Designing a nanobody against a Caulobacteraceae monooxygenase family protein

A surface that mixes methionines, alanines and a phenylalanine with exposed backbone poses a double problem. A binder must cover the nonpolar groups closely while offering hydrogen bonds to any polar groups it shields from water. Here such a surface belongs to an antibiotic biosynthesis monooxygenase family protein from Caulobacteraceae, and the binder is a nanobody. Every structure, and every verdict on whether a change helps, hurts or preserves binding, is computed rather than measured.

The target sequence is: MTTPVLEIAEFRTTGETSDFVAAAEAITPWLAAQPGFRARRLAQIEEGAWIDCVEWDDMESAKSAADRIMETDTAASFMARIDFSSLTMRHARIVISR

The starting nanobody is: QVQLQESGGGLVQPGGSLRLSCAASGFIGSTSIMSWVRQAPGEGREWVSRIIVGVGLTYYADSVKGRFTIARDNVKNTLYLLMDSLKSDDTAVYYCARTDIYNLNNDDAEYWGQGTQVTVSS

The two are predicted to dock like this:
């Protein structure tokens, strides 16, 4: 049985918003190719503050993708623009989906 | 299981330099975050520097930026902190710590070393 999960990252960014959004968009093709990827929504809470939410088939898919992305150059530009001290990460089981 | 052991602390004069080492045993994966954290007498713990192992990105507290350098040797499985231009305010026990990007909400690392004393005194 698979249990779909939301991977929720909250963080602040450094530098220009347009540069960050471009870097974030650049990793979407890589994410979409990962086993278990469902969807991604990047949302702005306020100036310089963001939620990046990725839906996965299950927790194993989310963790495997995280391992792979950390070993690639694909994520480097994106992660370099994040204020690491502000970053939180959570996973939540999807109970209702419409 | 990960075990961490720091070394390289000691007594140094203001303006001096030290290199701390943290030998890791066990697996350190790409989602691991290795950190240096310090605690001065009577103070809480203060993160000093961090490195995300897989991508190699490094981060520094403002109080040490430009003076300290974090580095990792994948072959030796060892984390370093190169400290230059040391000040009396840098006097503390320095800890090597490891956590995972999935545990960033938690101030406590999953694994800690025993600490090494750095004393900056004239």

Numbering runs sequentially along each chain, without an antibody scheme. Substituted residues always belong to the binder, and the residues they contact belong to the target. At the start, the binder's CDR1 loop meets the helix around Ala66, CDR2 covers Met70, Met79 and Phe84, and CDR3 reaches both that helix and the strand carrying Met89 and His91. Each variant is compared with its parent, the best design so far.

We begin with Ile101Gly in CDR3, where the isoleucine only grazes Met70, Met79, Leu87 and Met89. Predicted binding drops sharply, and no reliable bound arrangement emerges. The isoleucine may fill more nonpolar space than its light contacts suggest, or glycine may make the loop too flexible.

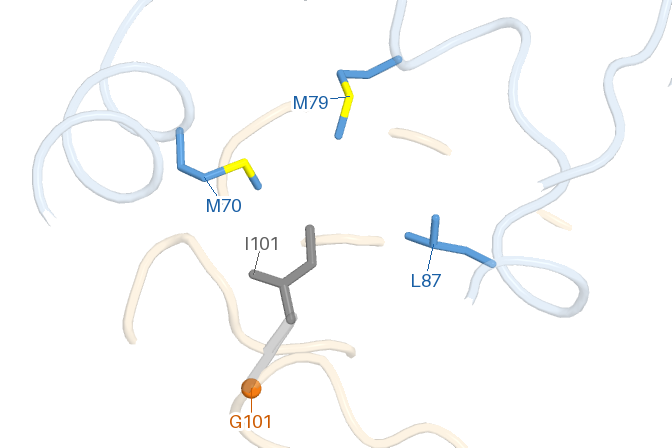
Ile101Gly is shown with the old side chain in gray, the new residue in orange, and target Met70, Met79 and Leu87 in blue. Here and below, any dashes link polar atoms that lie close in one sampled model; the description keeps to bonds found in a majority of the models.

In Ser30Gly/Tyr102Trp, the original serine hydrogen-bonds to the Asp67 backbone and touches Glu71. The tyrosine lies against Met59, Lys63, Ala66 and His91 and hydrogen-bonds to the backbone of Ala62 and Lys63. The pair seems unfavorable to modelled binding. The complex is uncertain, and this variant alone cannot separate the two effects.

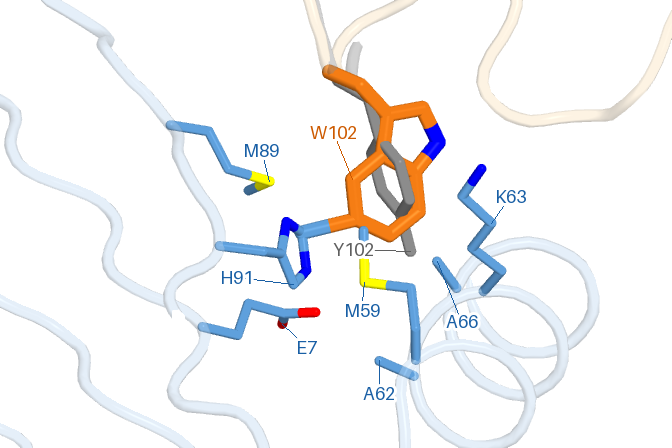
Tyr102Trp is shown with target Met59, Ala62, Lys63 and His91.

Tyr102Trp alone replaces the same ring between the helix and His91. It too produces looser predicted binding and an uncertain complex, so the glycine is not needed for a loss. In this parent, the tyrosine's bonds to the helix backbone may help position the loop.

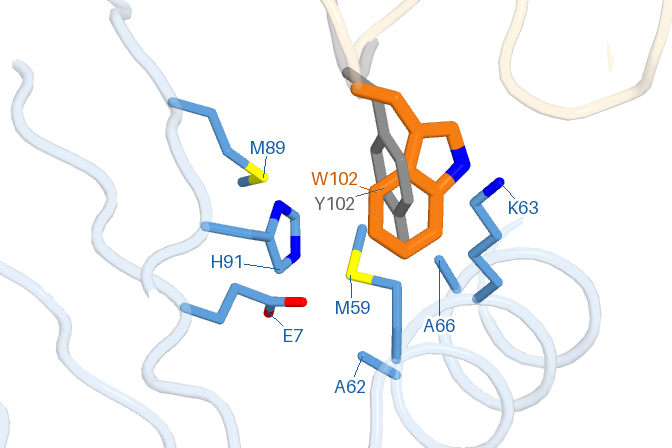
Tyr102Trp is shown among target Ala62, Lys63, Ala66 and His91.

Thr31Val exchanges a hydroxyl for a methyl on a CDR1 residue resting against Ala66. Introducing it greatly decreases computed affinity and leaves no dependable structure. Since the two side chains are similar in shape, the hydroxyl probably matters, although the contacts do not show how.

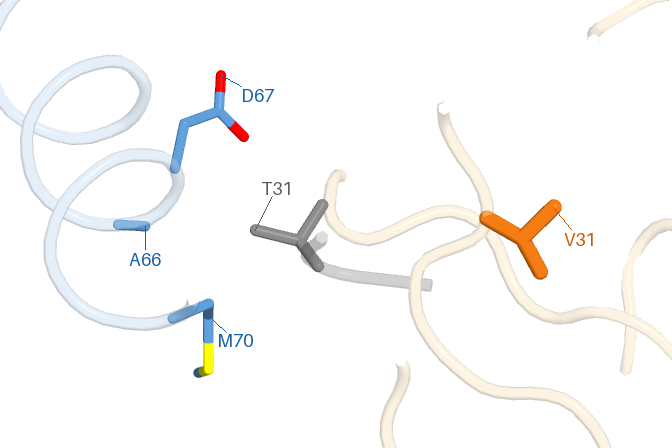
Thr31Val is laid onto the parent's pose beside target Ala66, Asp67 and Met70.

Tyr102Ser puts a small polar side chain where the ring meets Met59, Lys63, Ala66 and His91. Modelled binding falls steeply, and the binder's placement becomes unclear. Serine keeps a hydroxyl but is presumably too short to span helix and strand.

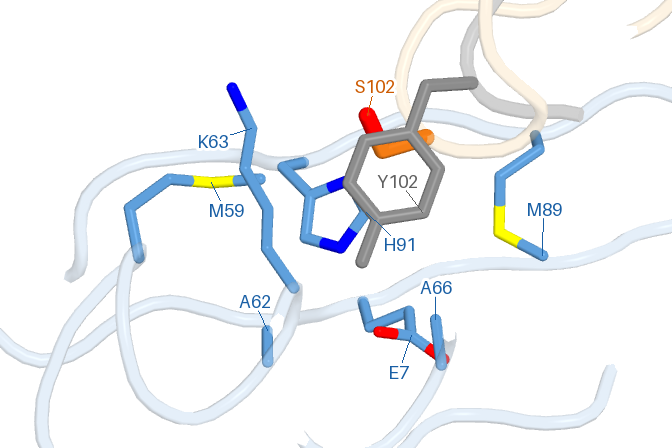
Tyr102Ser is shown with target Met59, Lys63, Ala66 and His91.

Leu104Tyr changes a CDR3 residue lying against Phe84 and Leu87. It appears favorable to predicted binding, and this variant becomes the parent. The tyrosine keeps both contacts and adds a backbone-to-backbone hydrogen bond with Met89. Elsewhere in the binder, Ile101 settles against Met70, Tyr102 against Ala62, and Asn106 bonds to the Ser85 backbone, while Asn105 loses its bond to Met89 and Ser30 leaves Glu71. The larger ring may reseat CDR3 along the target strand.

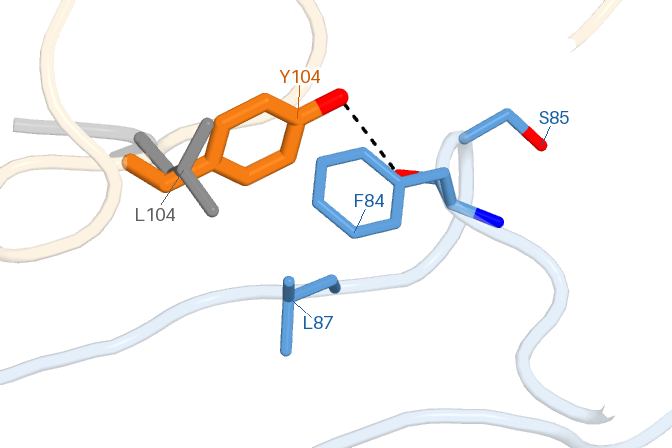
Leu104Tyr is shown beside target Phe84, Ser85 and Leu87.

Ile33Tyr/Ile52Arg replaces two isoleucines that touch Phe84, the second also reaching Met79. Compared with the parent, it produces far looser computed binding and no trustworthy complex. Crowding by the tyrosine or burial of the arginine's charge could each be responsible.

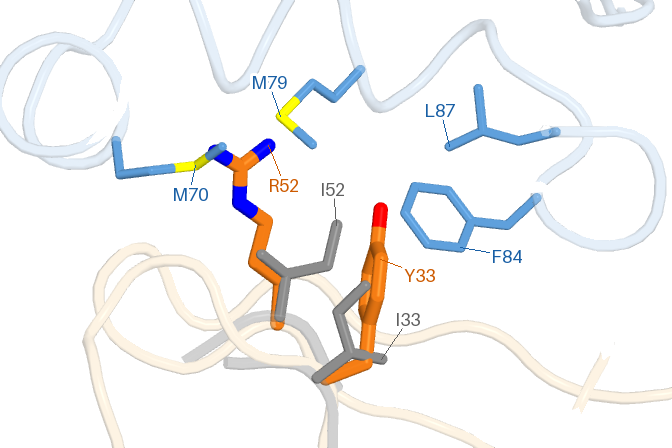
Ile33Tyr/Ile52Arg is laid onto the parent's pose near target Met70, Met79, Phe84 and Leu87.

Ile52Leu/Tyr59Arg alters that same Ile52 and a CDR2 tyrosine that touches Phe84 and, in this parent, bonds to the Met79 backbone. Introducing the pair strongly decreases predicted affinity, leaving the docking unresolved. Phe84 may need its aromatic neighbor, or leucine's different branching may fit poorly.

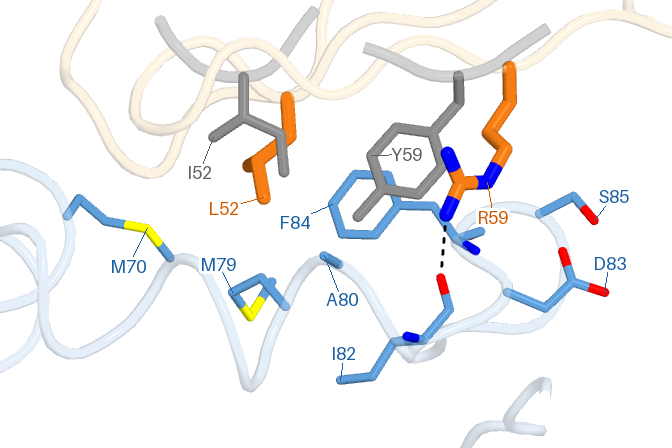
Ile52Leu/Tyr59Arg is shown with target Met79, Ala80 and Phe84.

Tyr102Trp now enters the parent carrying Tyr104, where Tyr102 touches Ala62, Lys63 and His91. Binding rises, according to the model, and the substitution is kept. The indole retains those contacts and reaches Met59 and Ala66, its backbone bonds to His91, and binder Ile101 gains contact with Phe84. The same substitution hurts in the starting design, and the two parents differ only at position 104. Plausibly the reseated loop has room for tryptophan, and the tyrosine no longer has helix hydrogen bonds to lose. A verdict on a substitution depends on its background.

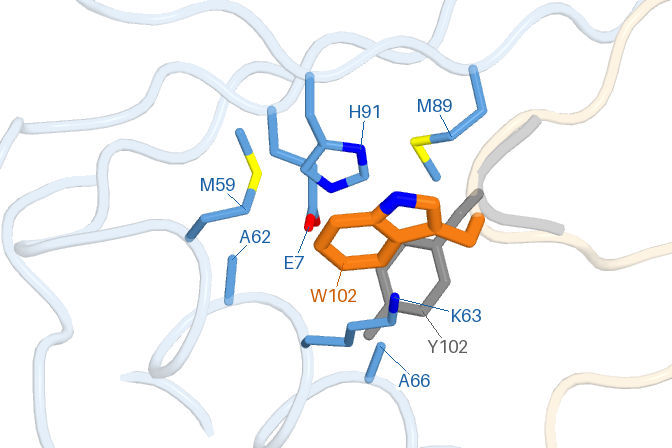
Tyr102Trp is shown among target Met59, Ala62, Lys63, Ala66 and His91.

Ser30Gly/Tyr104Ile replaces the serine bonded to the Asp67 backbone and the tyrosine that covers Phe84 and Leu87 while bonding to the backbone of Phe84 and Met89. The pair seems highly unfavorable to computed binding, and no clear complex results. A β-branched isoleucine may unseat CDR3, though the glycine could contribute.

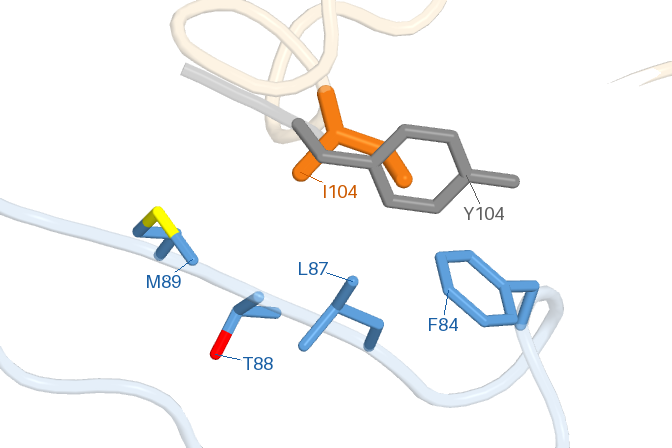
Tyr104Ile is shown beside target Phe84, Leu87, Thr88 and Met89.

Ser30Asn/Tyr59Phe changes the same serine at Asp67 and the tyrosine that touches Phe84 and bonds to the Met79 backbone. It produces tighter predicted binding, and both substitutions pass into the parent. Asn30 keeps the backbone bond, lies against Asp67 and Met70, and hydrogen-bonds to Glu71. Phe59 gives up the bond to Met79 but touches Ala80 as well as Phe84. Binder Arg50 regains contact with Phe84, and binder Asp107 touches and bonds to Ser85 as Asn106 withdraws from it. Both new side chains look suited to their surroundings, so neither can take sole credit.

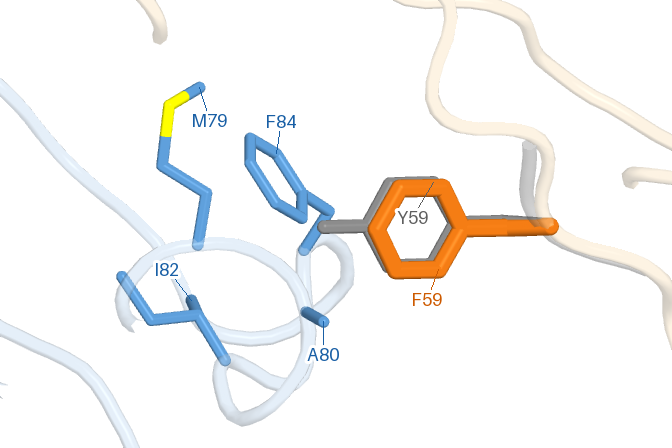
Tyr59Phe is shown with target Met79, Ala80, Ile82 and Phe84.

Ile101Phe/Trp102Tyr alters the isoleucine on Met70 and Phe84 and the tryptophan spanning the helix and His91. Introducing it greatly decreases modelled affinity. Yet Phe101 adds Met79, Leu87 and Met89 to its contacts, while Tyr102 loses Met59 and trades the His91 bond for one to the Lys63 backbone. More contacts need not mean a better fit: the phenyl ring may crowd the site, or losing the indole may outweigh any gain.

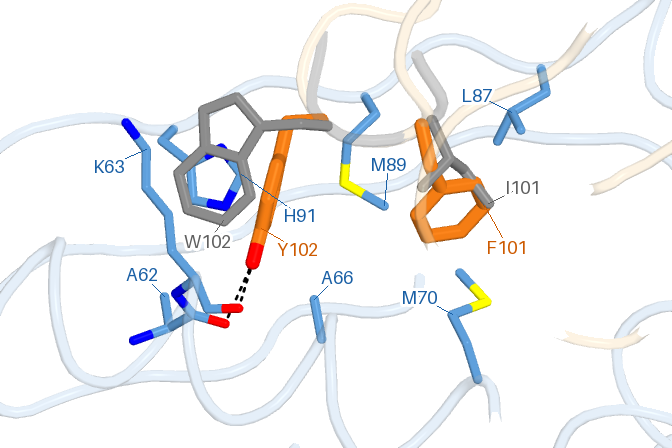
Ile101Phe/Trp102Tyr is shown with target Lys63, Met70, Leu87, Met89 and His91.

Asn106Arg changes a CDR3 residue whose backbone pairs with that of Leu87. Predicted binding holds about steady, and the parent stays. Arginine preserves the bond and touches Thr88, and binder Arg50 bonds to Ser85. The backbone pairing may matter more here than these additions.

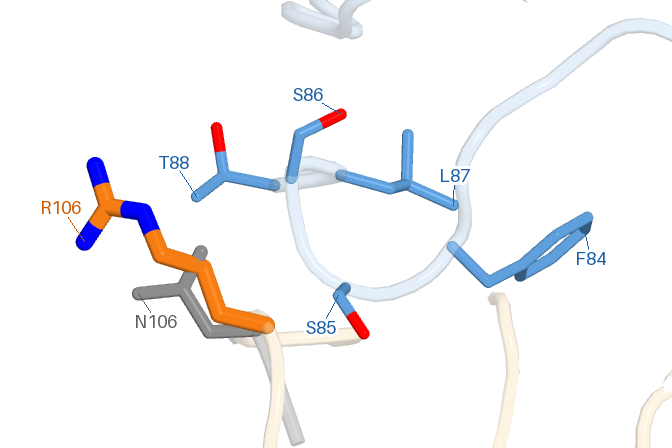
Asn106Arg is shown beside target Ser85, Ser86, Leu87 and Thr88.

Thr31Ile/Phe59Tyr replaces the threonine now touching Ala66 and Met70 and the phenylalanine on Ala80 and Phe84. It appears very unfavorable to modelled binding, with no convincing placement. The result echoes Thr31Val and fits a need for the threonine hydroxyl, but the change at binder position 59 may share the blame.

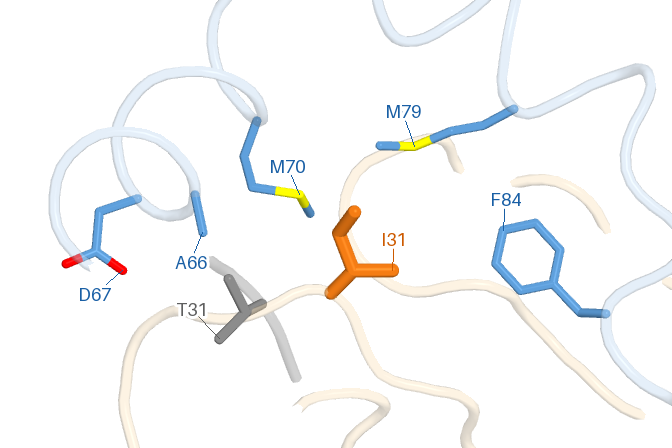
Thr31Ile is shown with target Ala66, Asp67 and Met70.

Arg50Tyr swaps a CDR2 side chain that leans on Phe84. It produces much looser computed binding. The tyrosine still touches Phe84, and binder Asn106 gains contact with Ser85, but binder Ile52 loses Met79, Phe59 loses Ala80, and Tyr104 no longer rests against Phe84. A rigid ring probably displaces neighbors that the flexible arginine accommodates.

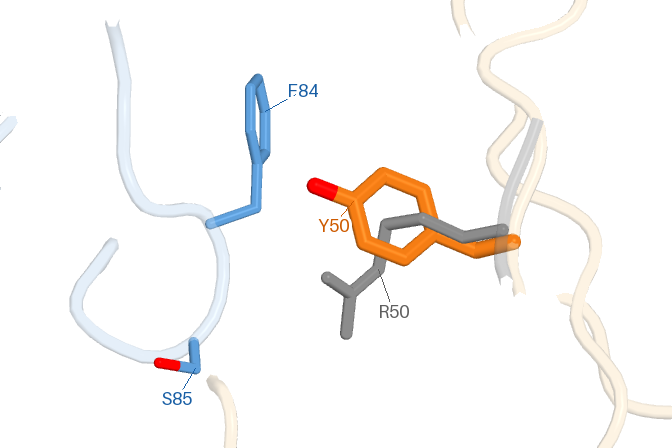
Arg50Tyr is shown beside target Phe84 and Ser85.

Asn106Leu revisits the residue paired with the Leu87 backbone. Introducing it decreases predicted affinity. Leucine touches Ser86 and Leu87, and binder Ile101 reaches Leu87, but the backbone bond disappears and binder Asp107 lets go of Ser85. Since arginine preserves those polar interactions without penalty, their loss is the likely cost.

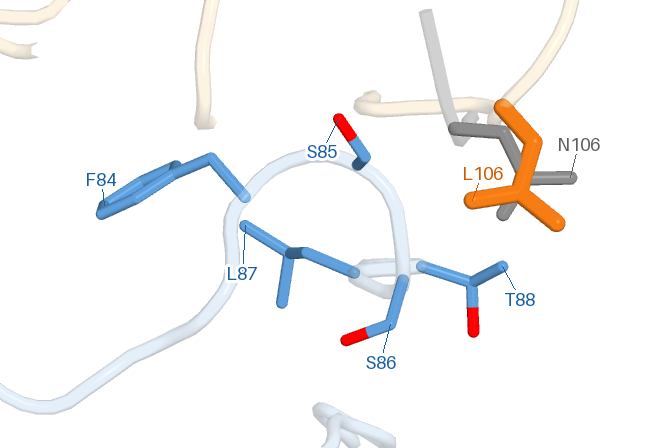
Asn106Leu is shown with target Ser85, Ser86 and Leu87.

Phe59Tyr/Trp102Tyr restores two starting tyrosines, replacing the ring on Ala80 and Phe84 and the indole between the helix and His91. Binding drops sharply in the model. Tyr59 regains its bond to the Met79 backbone but leaves Ala80, and Tyr102 bonds to His91 but leaves Ala66. Binder Asn30 no longer lies against Asp67, and binder Asn106 and Asp107 lose their hydrogen bonds to Leu87 and Ser85. This suggests that the pair shifts the wider interface.

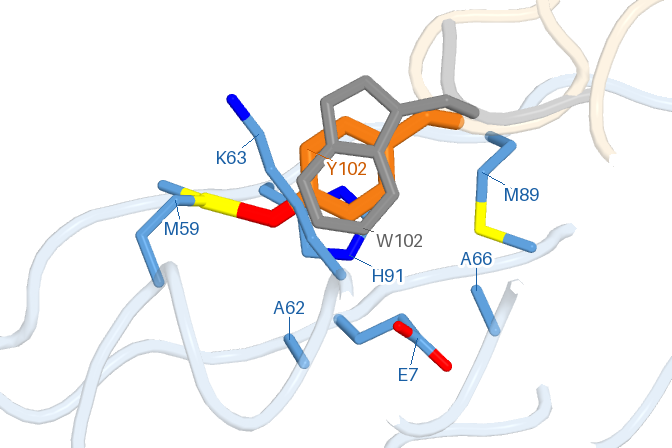
Trp102Tyr is shown among target Met59, Ala62, Lys63, Ala66 and His91.

The best design overall carries Ser30Asn/Tyr59Phe/Tyr102Trp/Leu104Tyr. It is predicted to bind far better than the starting nanobody, and its interface is modelled with confidence.

Its sequence is: QVQLQESGGGLVQPGGSLRLSCAASGFIGNTSIMSWVRQAPGEGREWVSRIIVGVGLTFYADSVKGRFTIARDNVKNTLYLLMDSLKSDDTAVYYCARTDIWNYNNDDAEYWGQGTQVTVSS

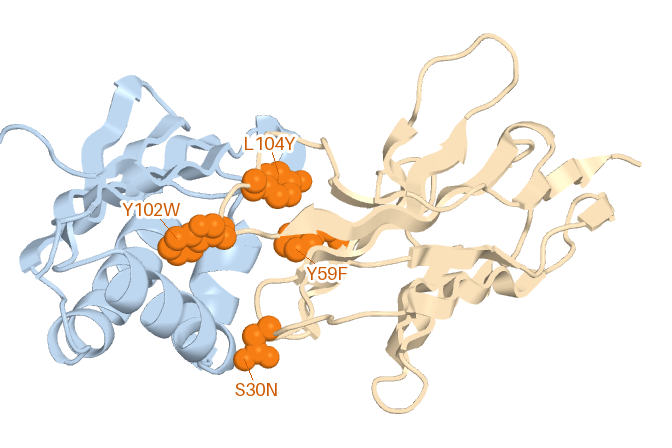
The final complex is shown with the target in pale blue, the binder in pale orange, and side chains that differ from the start as orange spheres.

The predictions favor a binder that surrounds target Met79, Ala80 and Phe84 with closely fitting, mostly nonpolar side chains: aliphatic Ile33, Ile52, Leu57 and Ile101, aromatic Phe59 and Tyr104, and the flexible Arg50. With Tyr104 present, they favor tryptophan at binder position 102 to bridge the helix and target His91. Around this core they favor hydrogen bonds, from binder Asn30 to Asp67 and Glu71, from binder Asp107 to Ser85, and from the binder backbone at 55, 104 and 106 to that of Met70, Met89 and Leu87.

In the binder, they disfavor glycine at 101, serine at 102, a nonpolar replacement for Thr31, tyrosine at 50, and leucine at 106, where asparagine or arginine serves. Added bulk or charge at 33, 52 and 59 also looks unpromising, though that evidence comes only from paired substitutions.